# Designing a nanobody against a YdhG-like protein

The target is a bacterial YdhG-like domain-containing protein, possibly just one domain of it. Its binding site spans several strands, their neighbouring loops and part of a helix.

Target sequence: MPDLDPVFERLAAMLREHAEGLVATRDDADQLYLETSQDPAEFFGAVMRKKAQVAYHLMPVYRDPGLLADLGPALRKRMQGKSCFNFTRVDDDLFAELAVLTARCRAAQDAQPAGR

Starting nanobody: QVQLVESGGGLVQPGGSLRLSCAASGFPRSTQWGYAMGWFRQAPGQGLEAVAAISWEEDSTYYADSVKGRFTISRDNSKNTLYLQMNSLRAEDTAVYYCAAGFGGLDDLLYDADYWGQGTLVTVSS

Predicted structure:
């Protein structure tokens, strides 16, 4: 079985870099969930330790697939569905690309008019 | 903690109807970009099959070809409850039915649900 601890730690740290102004509704060894502080709150993203992999969710990508326009083919192959990326090991190149995407997602979330 | 609790399973004759319910709790309060929800089933000796799914907005649905026209998925977001109306039931609908939920839309749910219920058994037999 792969050791998912470093994968979760790296991905959670990546998502947490964008947590300022967001609310962590789950934050433990298996999950990190971030949503906006608005009422109603909107999901921003989540990291989940699953049985065989770590899932990294970015909700702005679901709302605007255009955020994926520059995504490289290797990272795109890690997607399941429209907004989730799955990993079984640390990959510094893919994680660097994913961090850029996460920052773009945060900028897109901040631009949303729902929060005024 | 997200929890999904199914109910409504049981024994029914071919041609009959059942309504499954799934009570969901522990979801974040988001109302626009919440969870897609759906029903999956597993018959004895078979793999897991997606049966039906519905988006948070209730404007997008999925049905397996084997159930189209007979099953109707719906959700009541005020009660955080998912339903499956199953009409014209057939012996091949016999399975354990699982409620599932996932972040994002139908495509995300259908590829890999984030949360699962315990399942409820539906038996269609004369």
């Amino acid at each position: 079985m792969p050791d998912l601890d470093p994968v979760f730690e790296r991905l959670a740290a990546m998502l947490r870099e964008h947590a300022e102004g967001l609310v962590a509704t789950r934050d433990d060894a298996d999950q990190l969930y971030l949503e906006t502080s608005q009422d109603p709150a909107e999901f921003f993203g989540a990291v989940m330790r699953k049985k065989a992999q770590v899932a990294y969710h970015l909700m702005p990508v679901y709302r605007d697939p255009g955020l994926l326009a520059d995504l490289g083919p290797a990272l795109r192959k890690r997607m399941q569905g429209k907004s989730c990326f799955n990993f079984t090991r640390v990959d510094d190149d893919l994680f660097a690309e994913l961090a850029v995407l996460t920052a773009r997602c945060r900028a897109a979330q901040d631009a949303q008019p729902a929060g005024r | 903690q997200v929890q999904l609790v199914e109910s409504g399973g049981g024994l029914v004759q071919p041609g009959g109807s059942l309504r499954l319910s799934c009570a969901a709790s522990g979801f974040p309060r988001s109302t626009q970009w919440g969870y897609a929800m759906g029903w999956f089933r597993q018959a004895p000796g078979q793999g897991l099959e997606a049966v039906a799914a519905i988006s948070w907005e209730e404007d997008s649905t999925y049905y397996a070809d084997s159930v189209k026209g007979r099953f109707t998925i719906s959700r009541d977001n005020s009660k955080n409850t998912l339903y499956l109306q199953m009409n014209s039931l057939r012996a091949e609908d016999t399975a354990v039915y699982y409620c599932a939920a996932g972040f994002g839309g139908l495509d995300d749910l259908l590829y890999d649900a984030d949360y699962w219920g315990q399942g409820t058994l539906v038996t269609v037999s004369s």

Numbering runs sequentially along each chain, without an antibody scheme. The nanobody's CDR1 loop meets target Glu42, Phe43 and Arg63. Its CDR3 loop sets Phe103 on a largely hydrophobic patch and places aspartates near target Lys50 and Lys82.

All structures and binding effects here, however plausible, are computed rather than measured. Substitutions are always in the nanobody, and each variant builds on the best design so far.

## 1. Positions 107, 108 and 114

Isoleucine goes in place of Asp107, glutamine in place of Asp108 and glutamate in place of Asp114. The aspartates' contacts include, respectively, a salt bridge to target Lys82, hydrogen bonding to Ser83 and a salt bridge to Lys50.

For these substitutions, predicted binding is lower. No reliable pose emerges. Disrupted polar pairing is a plausible cause, though no single substitution can be blamed.

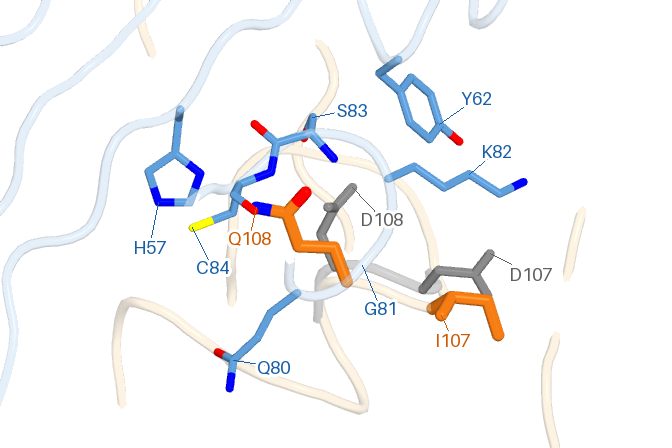
Gln108 and Ile107 overlaid on the earlier pose near target Lys82 and Ser83, with old side chains gray, new ones orange and target residues blue. Dashes in these pictures mark polar contacts in a single prediction; the text goes by what most predictions agree on, which may be fewer bonds.

## 2. Position 28

This variant has tryptophan in place of Pro28, which only grazes target Thr25 and Glu35.

Should this substitution be made, recognition of the target is predicted to deteriorate. The nanobody's placement becomes uncertain. Proline restricts the backbone, so a bulky replacement may alter CDR1's shape in this sequence context.

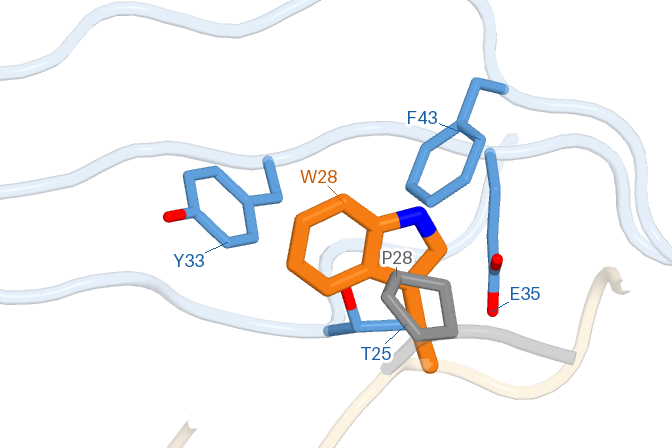
Tryptophan in place of Pro28, overlaid on the earlier pose near target Thr25 and Glu35.

## 3. Positions 34, 103 and 105

Asparagine goes in place of Gly34, leucine in place of Phe103 and alanine in place of Gly105. The glycines hardly reach the target, whereas Phe103 rests against its Tyr33, Phe43, Ala46, Met48 and His57.

Predicted binding strength seems lower than for the best design so far, and no dependable complex results. Leucine may cover the patch less fully than an aromatic ring, or the loops may need glycine's flexibility.

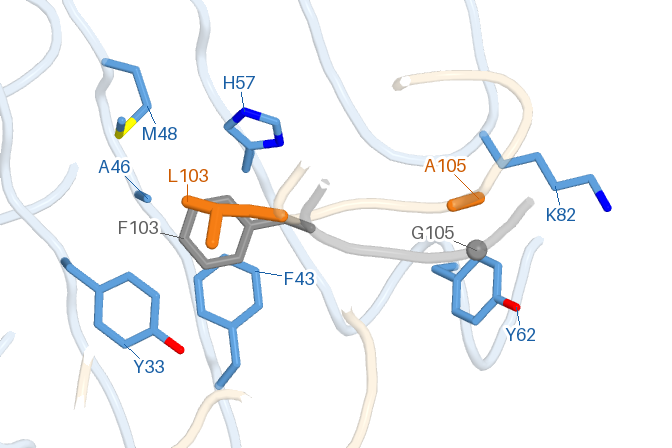
Leu103 and Ala105 substitutions near target Tyr33, Phe43, Met48 and Tyr62.

## 4. Positions 28 and 32

Tryptophan in place of Pro28 is paired with arginine in place of Gln32. The proline brushes target Thr25 and Glu35, and the glutamine brushes target Glu42.

For this pair, computed binding is lower. Arginine could in principle pair with the glutamate, but without a trustworthy pose, contacts cannot explain the result.

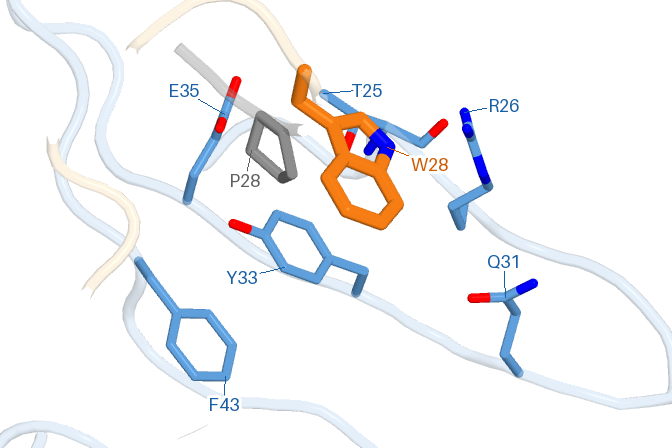
Tryptophan in place of Pro28 near target Thr25, Arg26 and Glu35.

## 5. Positions 33 and 103

Phenylalanine goes in place of Trp33, which lies against target Glu42 and Arg63, and leucine in place of Phe103, which covers the hydrophobic patch.

Should both be introduced, recognition is expected to deteriorate. The binding arrangement is unresolved. Both variants containing Leu103 fare worse, suggesting that the ring matters, although neither isolates it.

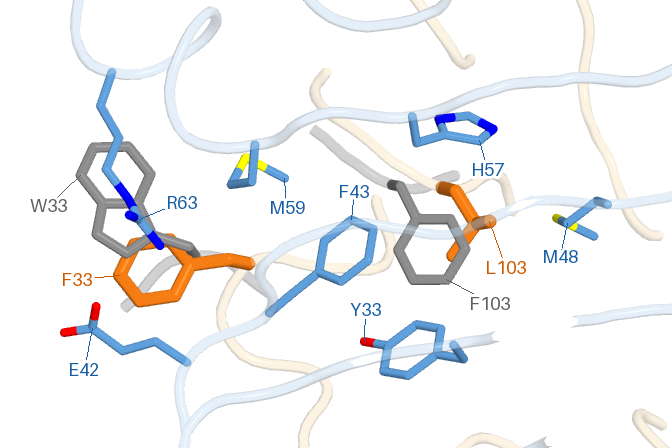
Leu103 and Phe33 substitutions near target Glu42, Phe43, His57 and Arg63.

## 6. Position 32

The only substitution is arginine in place of Gln32, which lightly touches target Glu42.

Modelled binding strength seems about level with the best design so far, so the starting nanobody stays. Arg32 rests on target Pro40, and nanobody Tyr111 gains a hydrogen bond to target Gln53. However, nanobody Asp107 loses its salt bridge and some packing disappears elsewhere, so gains and losses may cancel.

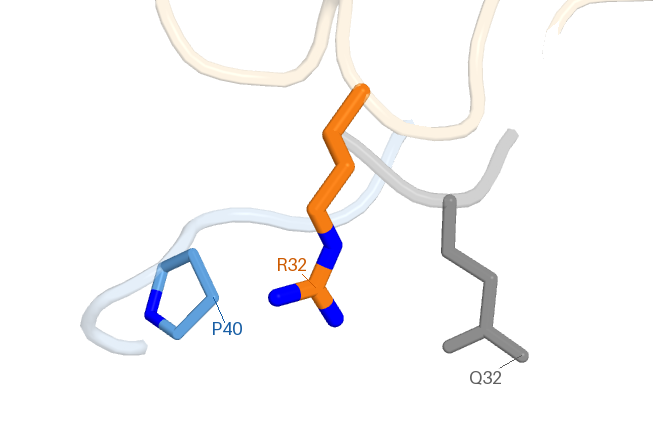
Arginine in place of Gln32 beside target Pro40, with the old nanobody overlaid on the new pose.

## 7. Positions 28, 32 and 110

Tryptophan in place of Pro28 and arginine in place of Gln32 are joined by isoleucine in place of Leu110. The proline and glutamine skim the target, while the leucine makes no lasting contact.

For this trio, predicted binding is far higher, and all three substitutions are carried forward. Trp28 lies against target Thr25 and Arg26. Arg32 forms a salt bridge with target Glu42 and backbone-to-backbone hydrogen bonds with Ala41 and Phe43. Nanobody Thr31 gains a hydrogen bond to target Glu35.

Closer CDR1 pairing with this acidic surface probably helps. Yet only Ile110 separates this design from variant 4, and it has no steady target contact either. Its effect in this combination is presumably indirect, a reminder that substitutions need not add up independently.

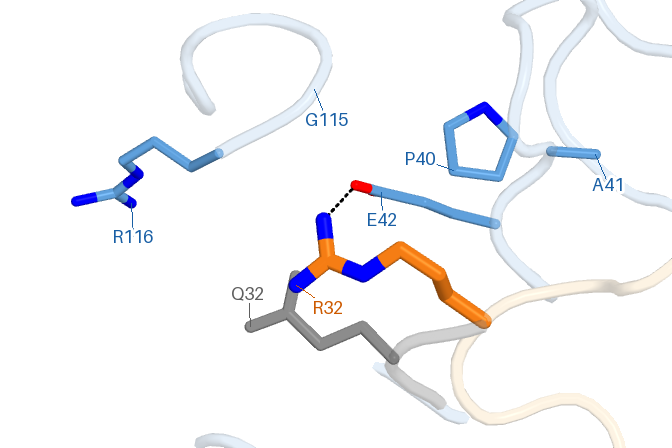
Arginine in place of Gln32 near target Pro40, Ala41 and Glu42.

## 8. Positions 28, 32 and 114

Tyrosine goes in place of Trp28, leucine in place of Arg32 and tyrosine in place of Asp114. Trp28 and Arg32 make the contacts just described, while Asp114 engages target Met48, Lys50 and His57.

Should these substitutions be made, recognition is predicted to deteriorate sharply. No convincing pose remains. Removing the charged partners of target Glu42 and Lys50 probably weakens both loops' attachment.

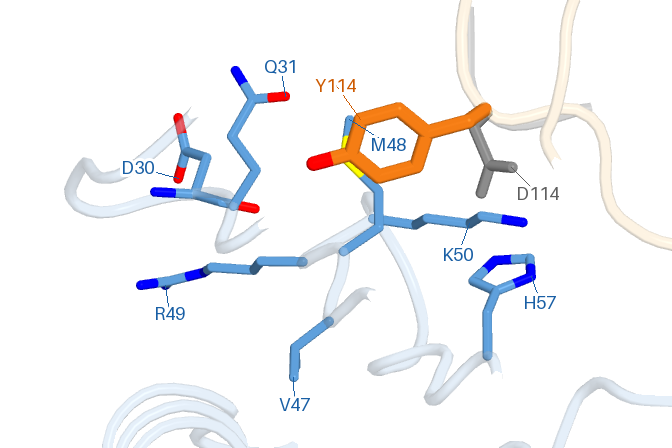
Tyrosine in place of Asp114, overlaid on the earlier pose near target Met48, Lys50 and His57.

## 9. Positions 29, 31 and 115

Serine goes in place of Arg29, isoleucine in place of Thr31 and glutamine in place of Tyr115. Arg29 has no stable partner, Thr31 hydrogen-bonds to target Glu35, and Tyr115 bonds to target Gln31 while resting on Met48.

Computed binding strength seems far lower than for the best design so far, with no reliable placement. Isoleucine lacks threonine's hydroxyl and glutamine lacks tyrosine's ring, so either loss could contribute.

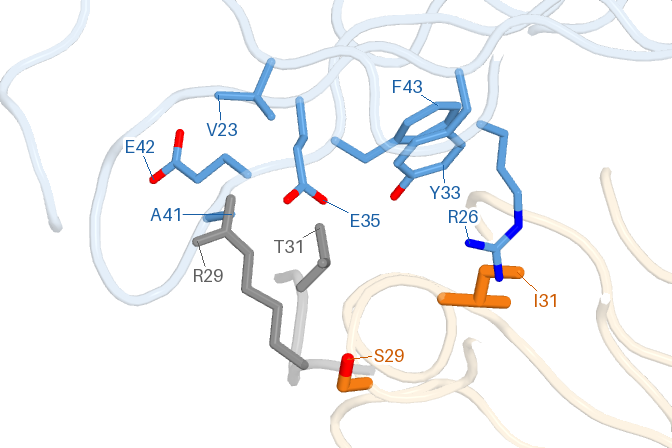
Ile31 and Ser29 substitutions overlaid on the earlier pose near target Arg26, Glu35 and Glu42.

## 10. Position 114

Here glycine stands in place of Asp114, which forms a salt bridge with target Lys50, hydrogen-bonds to His57 and leans on Met48.

For this substitution, predicted binding is far lower, and the pose becomes uncertain. This isolates position 114. The likely cause is the missing carboxylate, which suits both lysine and histidine, though added flexibility may also matter.

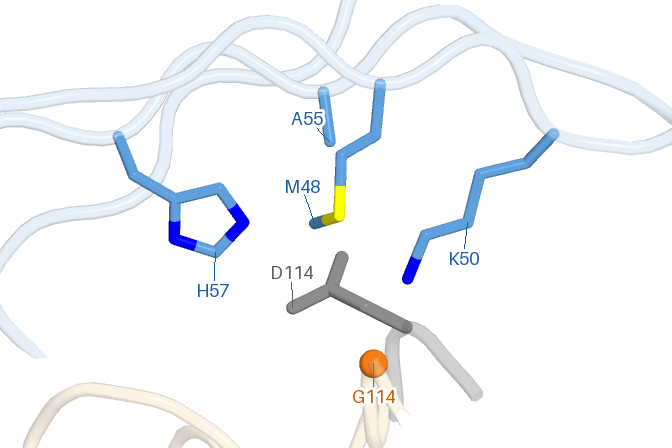
Glycine in place of Asp114 near target Met48, Lys50 and His57.

## 11. Position 111

Valine goes in place of Tyr111, which lies across target Gln80 and Gly81.

Should valine be introduced, recognition is expected to deteriorate. It keeps contact with target Gln80 but loses Gly81. A short, branched side chain probably cannot cover this loop as a flat ring does.

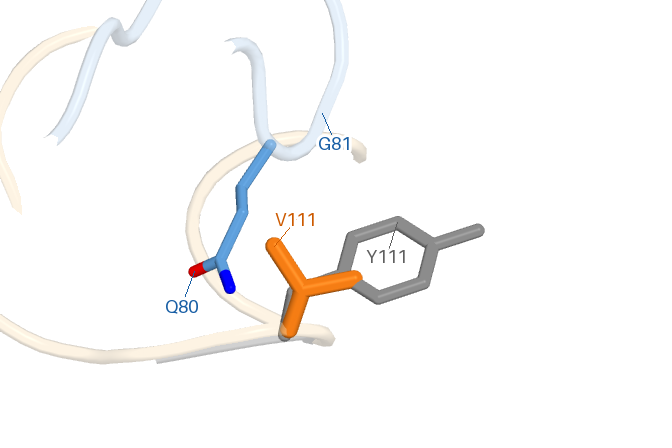
Valine in place of Tyr111 beside target Gln80 and Gly81.

## 12. Positions 26 and 30

Tryptophan goes in place of Gly26, whose backbone hydrogen-bonds to target Arg26, and tyrosine in place of Ser30, now just grazing target Pro40 and Ala41.

Predicted binding strength seems roughly level with the best design so far, and neither substitution is kept. Tyr30 settles on target Pro40, but position 26 loses its hydrogen bond and nanobody Trp28 leaves target Thr25. The added packing may merely offset these losses.

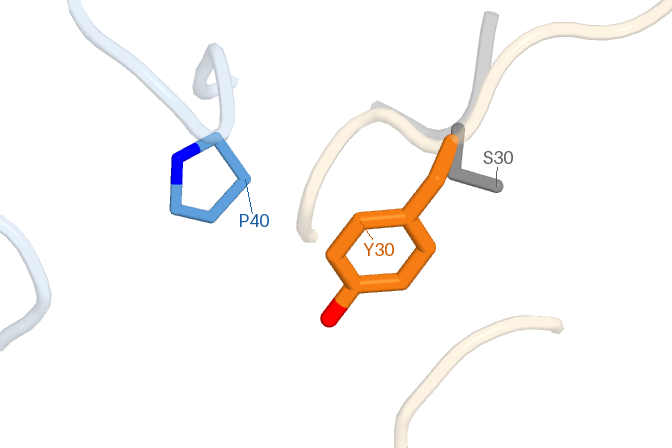
Tyrosine in place of Ser30 beside target Pro40.

## 13. Position 108

This variant has tyrosine in place of Asp108, which touches target Tyr62 and hydrogen-bonds to the Lys82 and Ser83 backbone and the Ser83 side chain.

For this substitution, modelled binding is far lower. Tyr108 instead bonds to target Lys50 and lies against His57, Gln80 and Cys84, while nanobody Thr31 loses its hold on target Glu35 and Glu42. The ring apparently cannot replace a compact hydrogen-bond acceptor and may shift the wider interface.

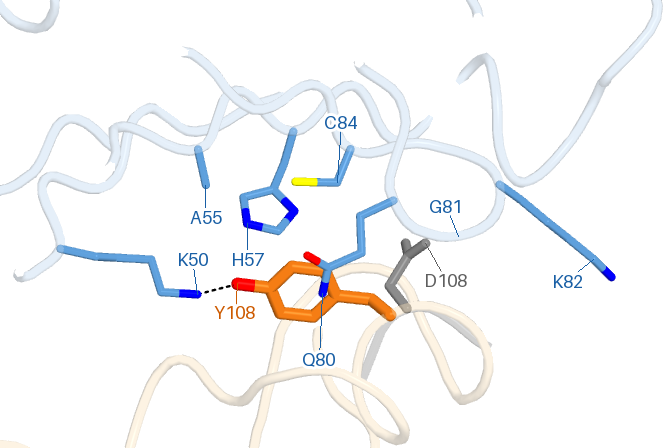
Tyrosine in place of Asp108 among target Lys50, His57, Gln80 and Cys84.

## 14. Positions 29 and 114

Glycine goes in place of Arg29, which lacks a steady contact, and phenylalanine in place of Asp114, the partner of target Lys50 and His57.

Should both substitutions be made, predicted recognition will deteriorate greatly. No credible pose is found. Phenylalanine cannot reproduce aspartate's polar bonds, a likely reason consistent with variant 10, although Gly29 may contribute.

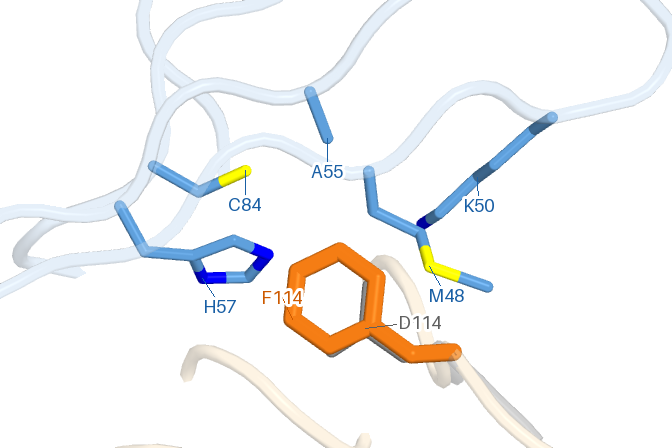
Phenylalanine in place of Asp114, overlaid on the earlier pose near target Lys50 and His57.

## 15. Position 104

Leucine goes in place of Gly104, which makes glancing contact with target Phe43 and Met59.

Computed binding strength seems far lower than for the best design so far. Leu104 presses against target Phe43 and His57, but nanobody Thr31 again loses target Glu35 and Glu42. Extra bulk in CDR3 may push CDR1 out of position.

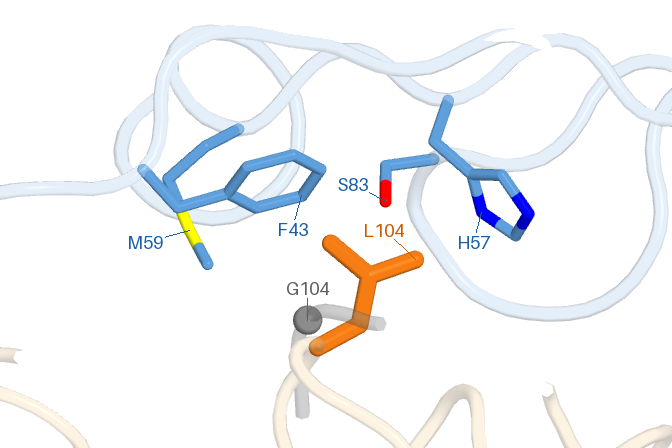
Leucine in place of Gly104 near target Phe43, His57 and Met59.

## 16. Position 37

This variant has leucine in place of Met37, which makes no persistent target contact.

For this substitution, predicted binding is higher, and Leu37 is carried forward. It has no steady contact either, but nanobody Arg32 gains a hydrogen bond to the backbone of target Arg116, and Phe103 reaches target Arg26. Altered packing within the nanobody may position its loops better.

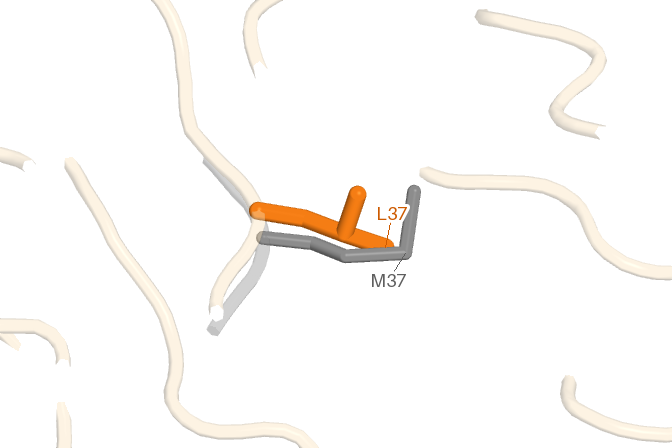
Leucine in place of Met37, with no target residue close enough to draw.

## 17. Positions 30 and 33

Arginine goes in place of Ser30, which skims target Pro40 and Ala41, and glycine in place of Trp33, which rests on target Glu42, Met59 and Arg63.

Should both be introduced, recognition is predicted to improve, and both are kept. Arg30 forms a backbone-to-backbone hydrogen bond with target Ala41, while Gly33 only brushes target Phe43 and Met59. A better CDR1 backbone fit may outweigh the lost packing, but neither substitution can be credited alone.

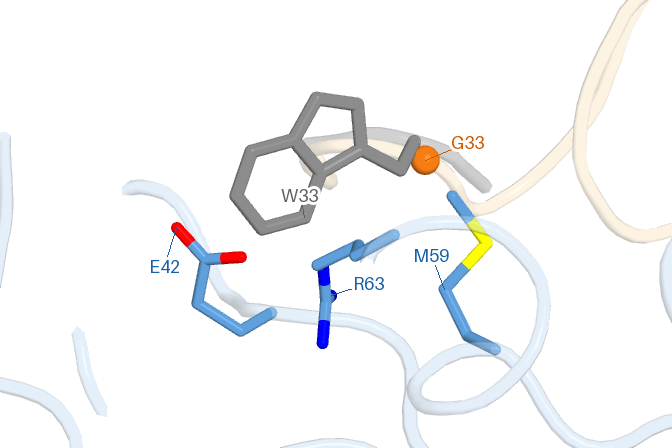
Glycine in place of Trp33 near target Glu42, Met59 and Arg63.

## What this target wants from a binder

Variant 17 is the best design overall, with a confidently modelled interface and far stronger predicted binding than the start. It carries Trp28, Arg30, Arg32, Gly33, Leu37 and Ile110.

Final nanobody: QVQLVESGGGLVQPGGSLRLSCAASGFWRRTRGGYALGWFRQAPGQGLEAVAAISWEEDSTYYADSVKGRFTISRDNSKNTLYLQMNSLRAEDTAVYYCAAGFGGLDDLIYDADYWGQGTLVTVSS

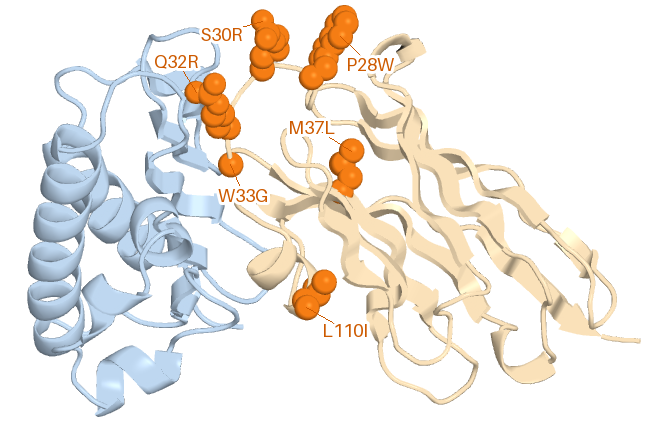
The final complex, with the target pale blue, the nanobody pale orange and side chains that differ from the start as orange spheres.

In CDR3, the predictions favor short acidic side chains: Asp114 for target Lys50 and His57, and Asp108 for target Lys82 and Ser83. They also favor Tyr111's broad ring over target Gln80 and Gly81. Support is less direct for aromatic Phe103 on the hydrophobic patch, Tyr115 beside target Gln31, and the salt bridges from Asp107 and Asp112 to the target's lysines.

In CDR1, the predictions favor backbone pairing with target Ala41 and Phe43, plus polar or basic partners for the target's glutamates. Nanobody Arg32 meets Glu42, while Thr31 and, in the final model, Arg29 meet Glu35. Nanobody Leu37 and Ile110 appear to help indirectly, the latter assessed only alongside Trp28 and Arg32.

The predictions argue against removing the nanobody's carboxylates at 108 or 114, shrinking Tyr111, or adding bulk at Gly104. They favor new packing only where the existing polar network survives.